Target, a TlpA family protein disulfide reductase from Peptoniphilus: MKKLLIFVLILISFTSCSKKENTSNKNKENNKTNIEIQEENMPKEKILAFNEFKFDTIDTKGNRLSSDDAYKNSKINLIYIWATYCEECKDNLLAIENLKDSFSAEDLNSLSFILDTSINSSTNIDTAEEILKKENITFTSLIPNPTTENSLSKVETVPLTIFVDGNGKILKSYEGILSKDQLETIINSLLNA

Starting binder, a 63-residue minibinder: VKLTTEQKLQLLLNYVIYYLNELENVDDGDEEKIAEIIRKIMQTLYKMEEVVEEGAAEAAAAQ

Predicted structure:
């Protein structure tokens, strides 16, 4: 019975996919991209459709982490949402890593979610680990699972940087690449609030 | 970069596959857990249908 239910659900899933939506939209990665004159100016804030970000999942190495454990020791938690197919997302990884040079662990914890990974396929996890290793990234990078569905399924743009307090309440969020200086400005503002 | 309709669907499909694997591993006698997992699958499939409809509406409006 259980295997029959699984097959039926798979069949239903395949009946309505990608018929009309050509792989068009070659425009998605161009336009006025970089040099948004925001280095000295504050980047614009994105209002998310969810008010908290909580999770209980594994990292790319299979180690479990819950948001309760991840958030408890820091005033501000930076959560970086990216994907392996997003070339520009890789530019922010090192800037986020180097925030440890500016903030103590009691002030800031950084972690990421890799939107296109899943425990059901090692291919994108291996790709993400190669990217992280190449950039010498040490912060925890996590895999989406059902505990993140109500938040991560609503992400429309990568990269996305979310700041939460020790309880997982979203303080601010930003779409696009943020320089180390922009990140520091945001974090200092949140710490002094 | 904005996620394409396909990228959004792949994200949701990953959740469906996760739930299908849970369903394969749940105790056959645990009917409440089986029903809960099936409900989550159906809810996620419904979200996927909404994503397809939104993509189709956007394509139509661009004409």
């Amino acid at each position: 019975m259980k295997k029959l239910l699984i097959f039926v659900l798979i069949l239903i899933s395949f009946t309505s996919c990608s018929k009309k939506e050509n792989t068009s939209n070659k425009n998605k990665e161009n336009n006025k991209t970089n040099i948004e004159i925001q280095e000295e100016n504050m980047p614009k804030e994105k209002i998310l459709a969810f008010n908290e970000f909580k999770f209980d999942t594994i990292d790319t190495k299979g180690n479990r982490l819950s948001s309760d454990d991840a958030y408890k020791n820091s005033k501000i938690n930076l959560i970086y949402i990216w994907a392996t197919y997003c070339e520009e997302c890789k530019d922010n990884l090192l800037a986020i890593e180097n925030l440890k040079d500016s903030f103590s662990a009691e002030d800031l914890n950084s972690l990421s979610f890799i939107l296109d990974t899943s425990i059901n396929s090692s291919t994108n996890i291996d790709t993400a680990e190669e990217i992280l290793k190449k950039e010498n990234i040490t912060f925890t990078s996590l895999i989406p699972n059902p505990t993140t569905e109500n938040s991560l399924s609503k992400v429309e743009t990568v990269p996305l940087t979310i700041f939460v307090d020790g309880n997982g309440k979203i303080l601010k969020s930003y779409e696009g690449i943020l320089s180390k200086d922009q990140l520091e400005t945001i974090i200092n503002s949140l710490l002094n609030a | 970069v904005k996620l394409t309709t396909e990228q959004k669907l792949q994200l949701l499909l990953n959740y469906v596959i996760y739930y299908l694997n849970e369903l394969e591993n749940v105790d056959d006698g645990d009917e409440e857990k089986i029903a809960e997992i099936i409900r989550k699958i159906m809810q996620t499939l419904y979200k996927m249908e909404e994503v397809v409809e939104e993509g189709a509406a956007e394509a139509a409006a661009a004409q």

The binder's opening loop and two helices meet a site spanning target Y85–E88, L115–N120, P144–V158 and the N-terminal helix. All structures and binding effects here are computed, and only experiments could confirm them.

## Mutant 1

Q: Binder Y19, in helix 1, rests on target P146 and hydrogen-bonds to E149. Would you expect Y19N to loosen the binder's hold?

A: No, the predicted hold tightens, and Y19N is kept. N19 only grazes P146, but binder L3 gains target V155, and L11 gains P144 and L152. Removing the ring may let these leucines settle closer.

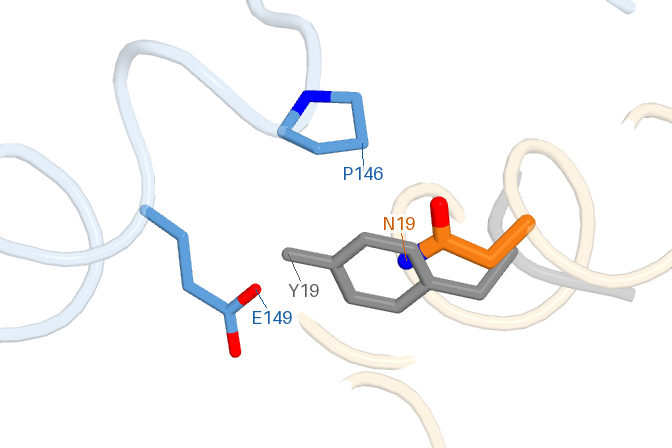
Y19N beside target P146 and E149, with the old side chain gray, the new one orange and target residues blue. In every panel, a dashed line is a polar contact in that particular model; the description keeps to bonds found in a majority of the models.

## Mutant 2

Q: Binder L3 lies against target Y85, V155, E156 and V158, and N21 hydrogen-bonds to target N120; L23 and A57 lack steady contacts. Does L3A+N21P+L23R+A57P bind better or worse than the best design so far?

A: Far worse, by prediction, with no reliable pose. Alanine shortens a hydrophobic anchor and prolines disturb helices, but the causes cannot be separated.

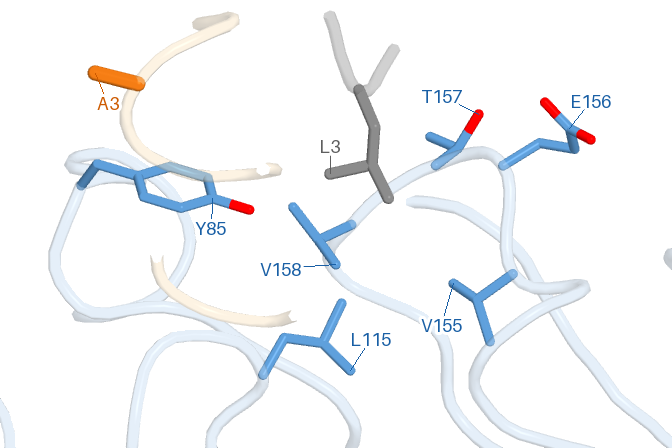
L3A overlaid on the earlier pose, near target Y85, L115 and V155–V158.

## Mutant 3

Q: Binder Q7, in helix 1, leans on target Y85. Which direction does binding move with Q7E?

A: Sharply downward in the prediction, and the pose becomes uncertain. Glutamate is similar in size, so its charge may be unwelcome near this aromatic ring.

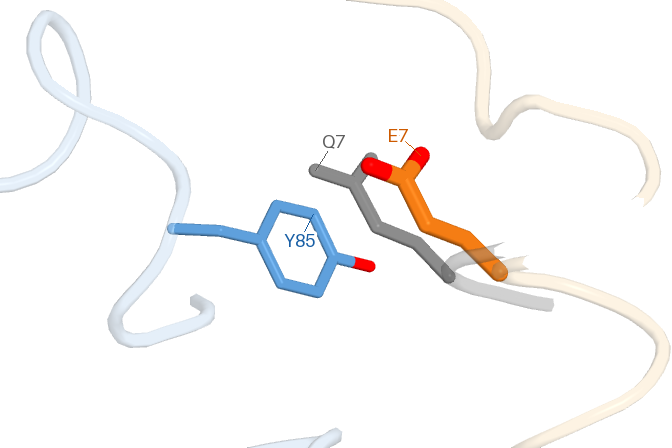
Q7E beside target Y85.

## Mutant 4

Q: Binder E24 brushes target K2, and K47 forms a salt bridge with target E149; M42 and E53 make no lasting contact. Does E24A+M42Y+K47R+E53D outperform the best design so far?

A: No, they are predicted to perform alike, and the mutations are dropped. R47 hydrogen-bonds to the target S153 backbone instead, perhaps an even trade. The other three stay off the target.

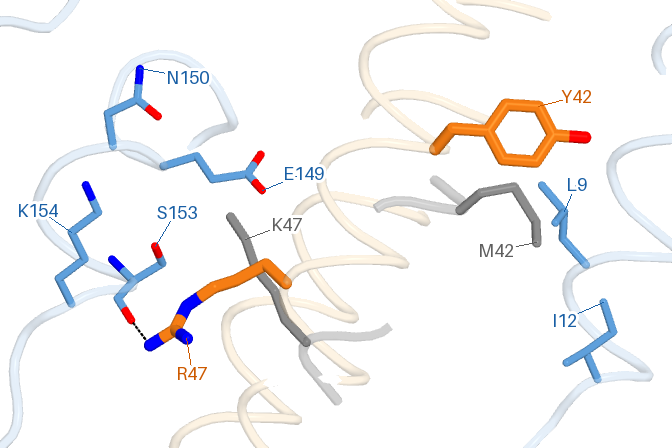
K47R and M42Y with target L9, I12, E149 and S153.

## Mutant 5

Q: Binder K2 skims target E156 and T157, and Q7 meets target Y85; L20 and I41 now lack steady contacts. Would K2M+Q7F+L20R+I41V disrupt binding?

A: Yes, predicted binding is badly disrupted, leaving no dependable pose. Losing Q7 again is suspect, though any of the four could contribute.

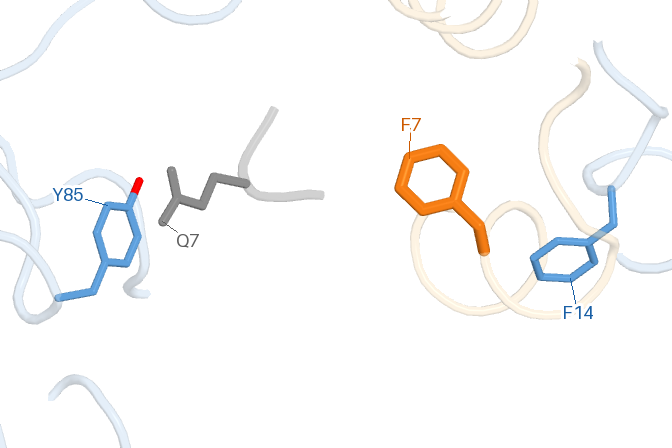
Q7F overlaid on the earlier pose, near target F14 and Y85.

## Mutant 6

Q: Binder V1 makes backbone hydrogen bonds with target E88 and V158. Binder K2 and N19 lightly touch the target, and A56 stays clear. Is V1N+K2R+N19H+A56G worse than the best design so far?

A: Yes, it is computed to bind worse. N1 keeps the backbone bonds and H19 hydrogen-bonds to target E149, but the pose shifts. Binder L3 loses target V155, L11 loses P144 and K8 loses its E156 salt bridge. A ring at 19 may again hinder seating, though it is not tested alone.

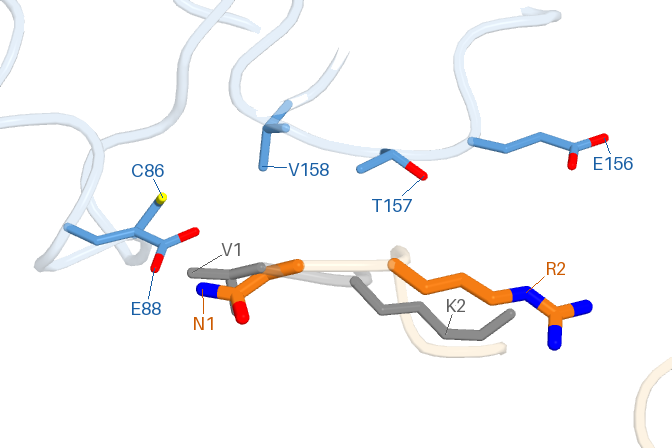
V1N and K2R near target C86, E88 and E156–V158.

## Mutant 7

Q: Binder L45 grazes target L9, while D28, I41 and E58 have no steady partners. Would you expect D28E+I41M+L45P+E58S to loosen the hold?

A: Yes, the modelled hold loosens greatly, and no clear pose emerges. Proline inside helix 2 could damage the fold, though this mutant cannot isolate it.

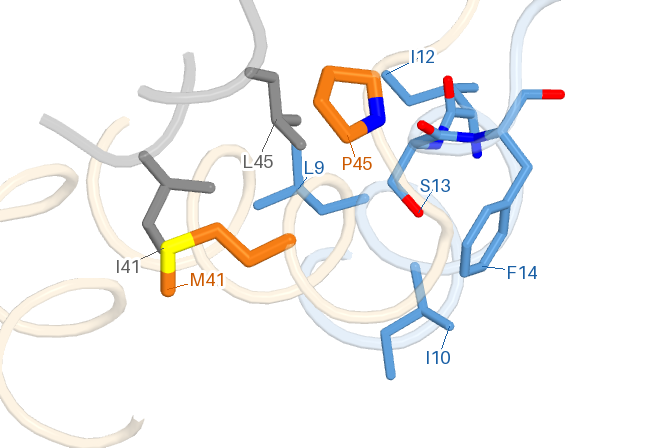
L45P and I41M overlaid on the earlier pose, near target L9, I10 and I12–F14.

## Mutant 8

Q: Binder T44, in helix 2, touches and hydrogen-bonds to target E149. Does T44R bind better or worse than the best design so far?

A: Much worse; predicted binding drops. R44 forms a salt bridge with E149, but the binder shifts: L3 leaves target Y85 and V155, and K8 parts from E156. Arginine is probably too long here.

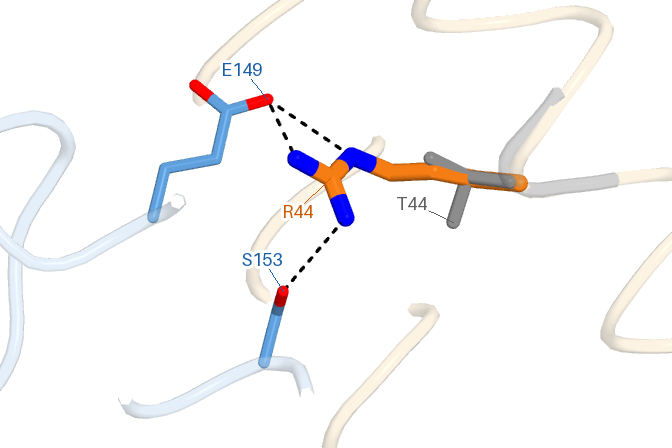
T44R near target E149 and S153, with the old binder overlaid on the new pose.

## Mutant 9

Q: Binder V1, in the opening loop, holds target E88 and V158 through its backbone. Which direction does binding move with V1M?

A: Upward, as modelled, so V1M joins Y19N. M1 keeps both bonds and adds packing against target Y85, C86 and V158. Its longer side chain apparently reaches a hydrophobic patch that valine misses.

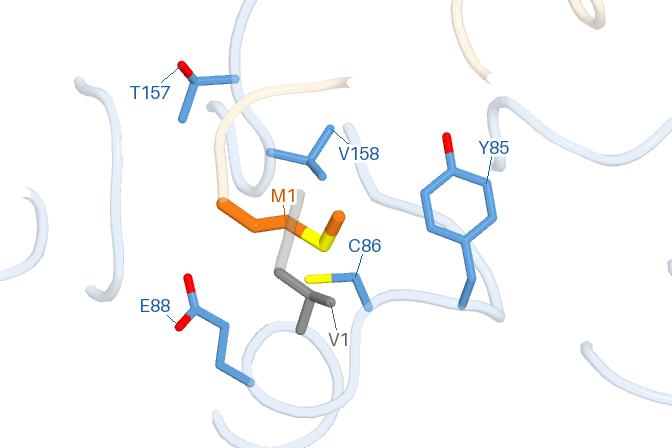
V1M among target Y85, C86, E88 and V158.

## Mutant 10

Q: Binder L3 nestles by target Y85, V155, E156 and V158, while binder E24, N25 and D28 meet target K2, the last through a salt bridge. Does L3Y+E24F+N25L+D28R outperform the best design so far?

A: No, it is predicted to underperform badly, without a trustworthy pose. Tyrosine may crowd the leucine's site, and R28 could repel the target lysine; neither is tested separately.

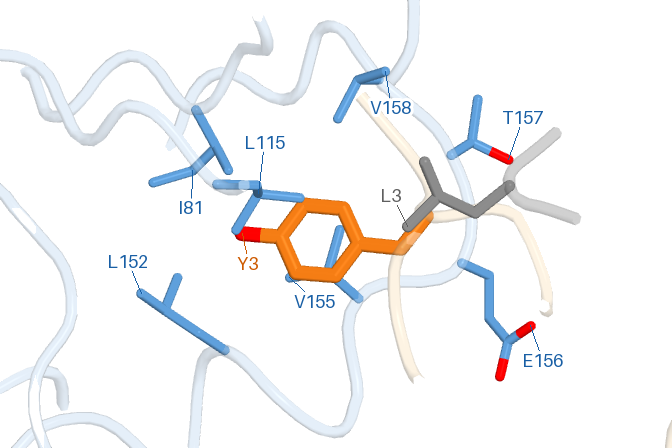
L3Y overlaid on the earlier pose, near target I81, L115, L152 and V155–V158.

## Mutant 11

Q: Binder K47 forms a salt bridge with target E149 and hydrogen-bonds to N150. Would K47Y disrupt binding?

A: No, predicted binding looks undisturbed, and the mutation is set aside. Y47 just brushes target S153, K154 and E156, while binder K8 swaps its salt bridge for hydrogen bonds to the target backbone. Binder L3 loses the same contacts as with T44R, so those losses alone cannot explain that earlier drop.

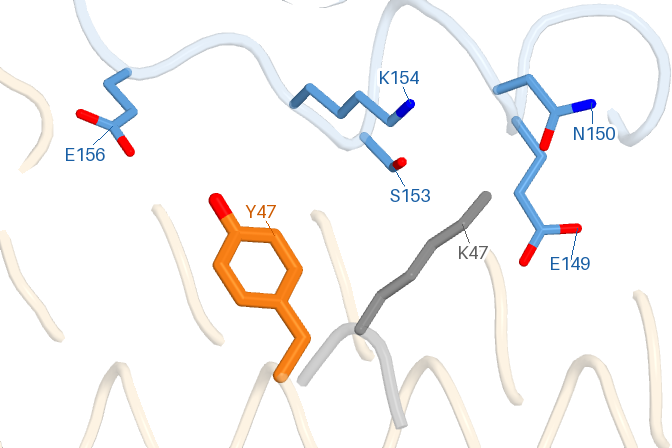
K47Y near target E149, N150, S153, K154 and E156.

## Mutant 12

Q: Binder K40, in helix 2, has no steady target contact. Is K40E worse than the best design so far?

A: Yes, far worse in the prediction, with no convincing pose. The contacts do not explain this.

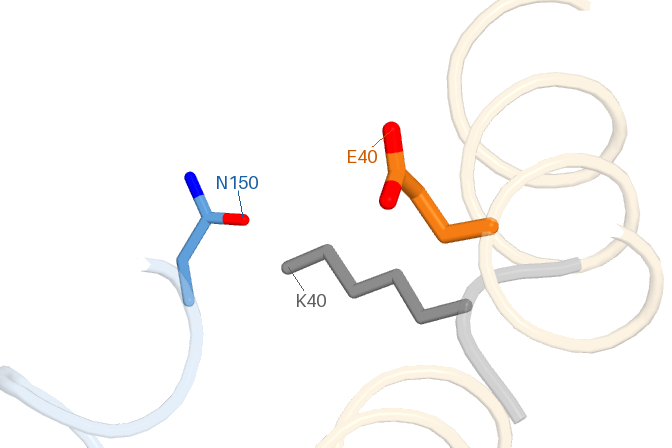
K40E near target N150.

## Mutant 13

Q: Binder Y15 covers target P144–P146 and E149 and hydrogen-bonds to T148. Binder K47 engages target E149 and N150; E50 and V51 lack contacts. Would you expect Y15F+K47Y+E50G+V51A to loosen the hold?

A: No, the predicted hold tightens, and all four are kept. F15 retains the packing without the hydrogen bond, suggesting the ring is what matters. Y47 lies against E149 and bonds to N150. K47Y alone made little difference, and no single mutation can claim the gain.

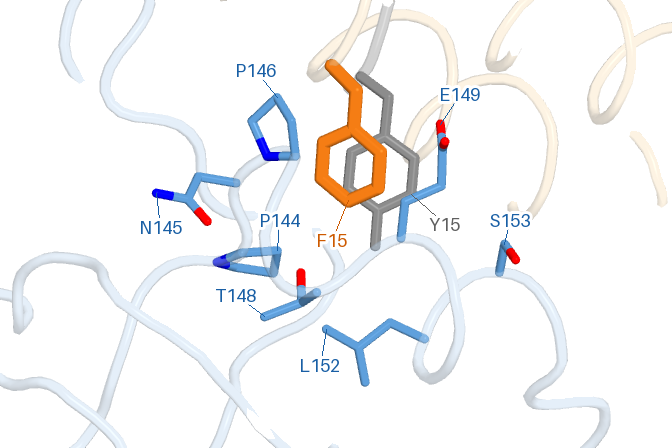
Y15F beside target P144–P146, T148 and E149.

## Mutant 14

Q: Binder N14 touches target S118 and makes a backbone hydrogen bond to N120. Binder K2 and N19 graze the target, and V16 stays off it. Does K2Y+N14I+V16S+N19I bind better or worse than the best design so far?

A: Far worse, as computed, and the pose is unresolved. Isoleucine may suit the polar target loop poorly, or S16 may weaken the fold.

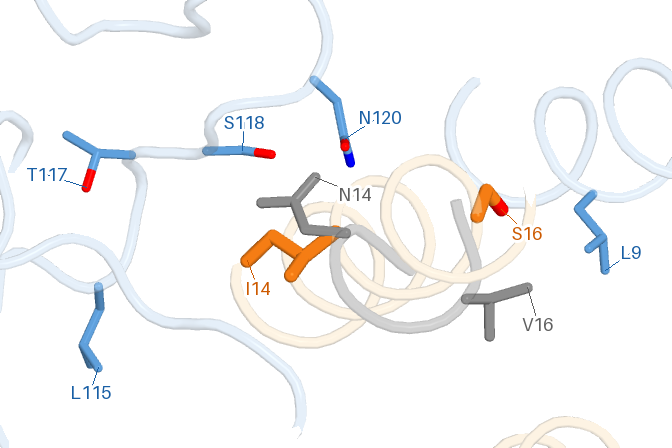
N14I and V16S overlaid on the earlier pose, near target L9, T117, S118 and N120.

## Mutant 15

Q: Binder E24 has a backbone bond to target K2, and Y47 meets target E149 and N150; E22 and K40 lack steady contacts. Which direction does binding move with E22A+E24K+K40E+Y47K?

A: Nowhere; the prediction stays about flat, so nothing is adopted. K47 restores its salt bridge, K24 loses contact and E40 grazes target P146. K40E is tolerated here, so its effect seems to depend on context.

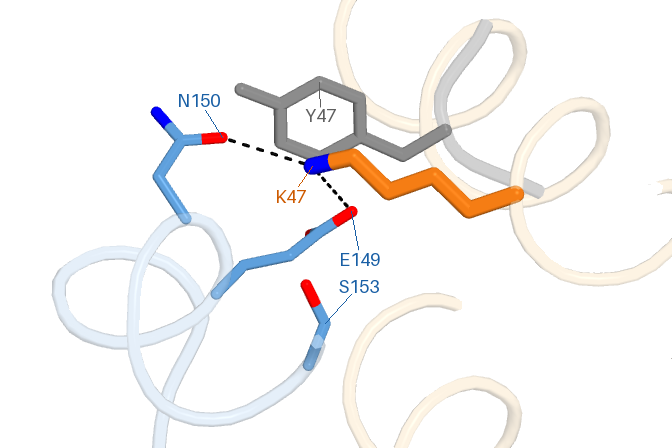
Y47K near target E149, N150 and S153.

## Mutant 16

Q: Binder Y18, in helix 1, sits against target I119, N145 and P146. Does Y18M outperform the best design so far?

A: No, it is predicted to underperform. M18 keeps those contacts and adds P144, but binder L3 loses target L115 and V155, and L11 loses P144. The rigid ring may position the helix better than flexible methionine.

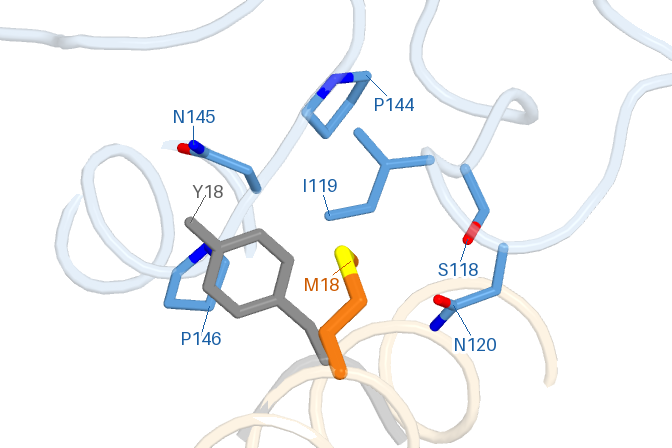
Y18M near target S118–N120 and P144–P146, with the old binder overlaid on the new pose.

## What the target wants

The best design is mutant 13, carrying V1M+Y15F+Y19N+K47Y+E50G+V51A. It has a confidently modelled interface and is predicted to bind far better than the start.

Final binder: MKLTTEQKLQLLLNFVIYNLNELENVDDGDEEKIAEIIRKIMQTLYYMEGAVEEGAAEAAAAQ

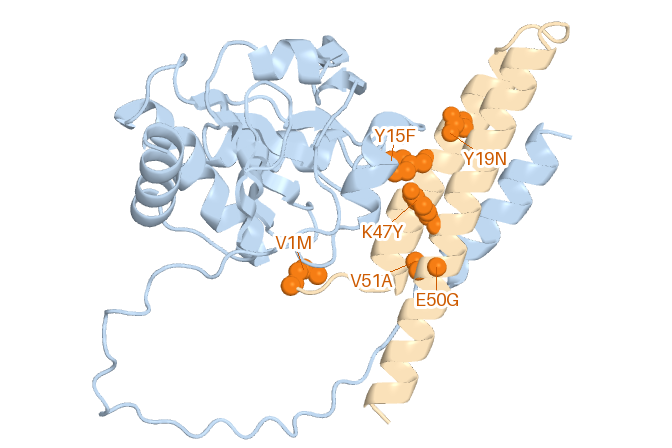
The final complex, with the target pale blue, the binder pale orange and side chains changed from the start as orange spheres.

The predictions favor hydrophobic packing from the binder's opening loop and first helix. M1 reaches target Y85, C86 and V158, and L3 and L11 flank target L115. Backbone bonds from binder positions 1 and 3 secure target V158 and E156. Aromatic rings at binder 15 and 18 cover the target's P146 region.

Among polar binder residues, the predictions favor neutral Q7 by target Y85, compact N19, and small T44 by target E149. Binder N14 meets the target's S118–N120 loop and K8 pairs with target E156, while binder position 47 accepts lysine, arginine or tyrosine.

The predictions disfavor glutamate at binder 7, methionine at 18 and arginine at 44 and, less certainly, rings at 19, replacing L3 and putting proline in helices. A new hydrogen bond or salt bridge need not help if the binder shifts to make it.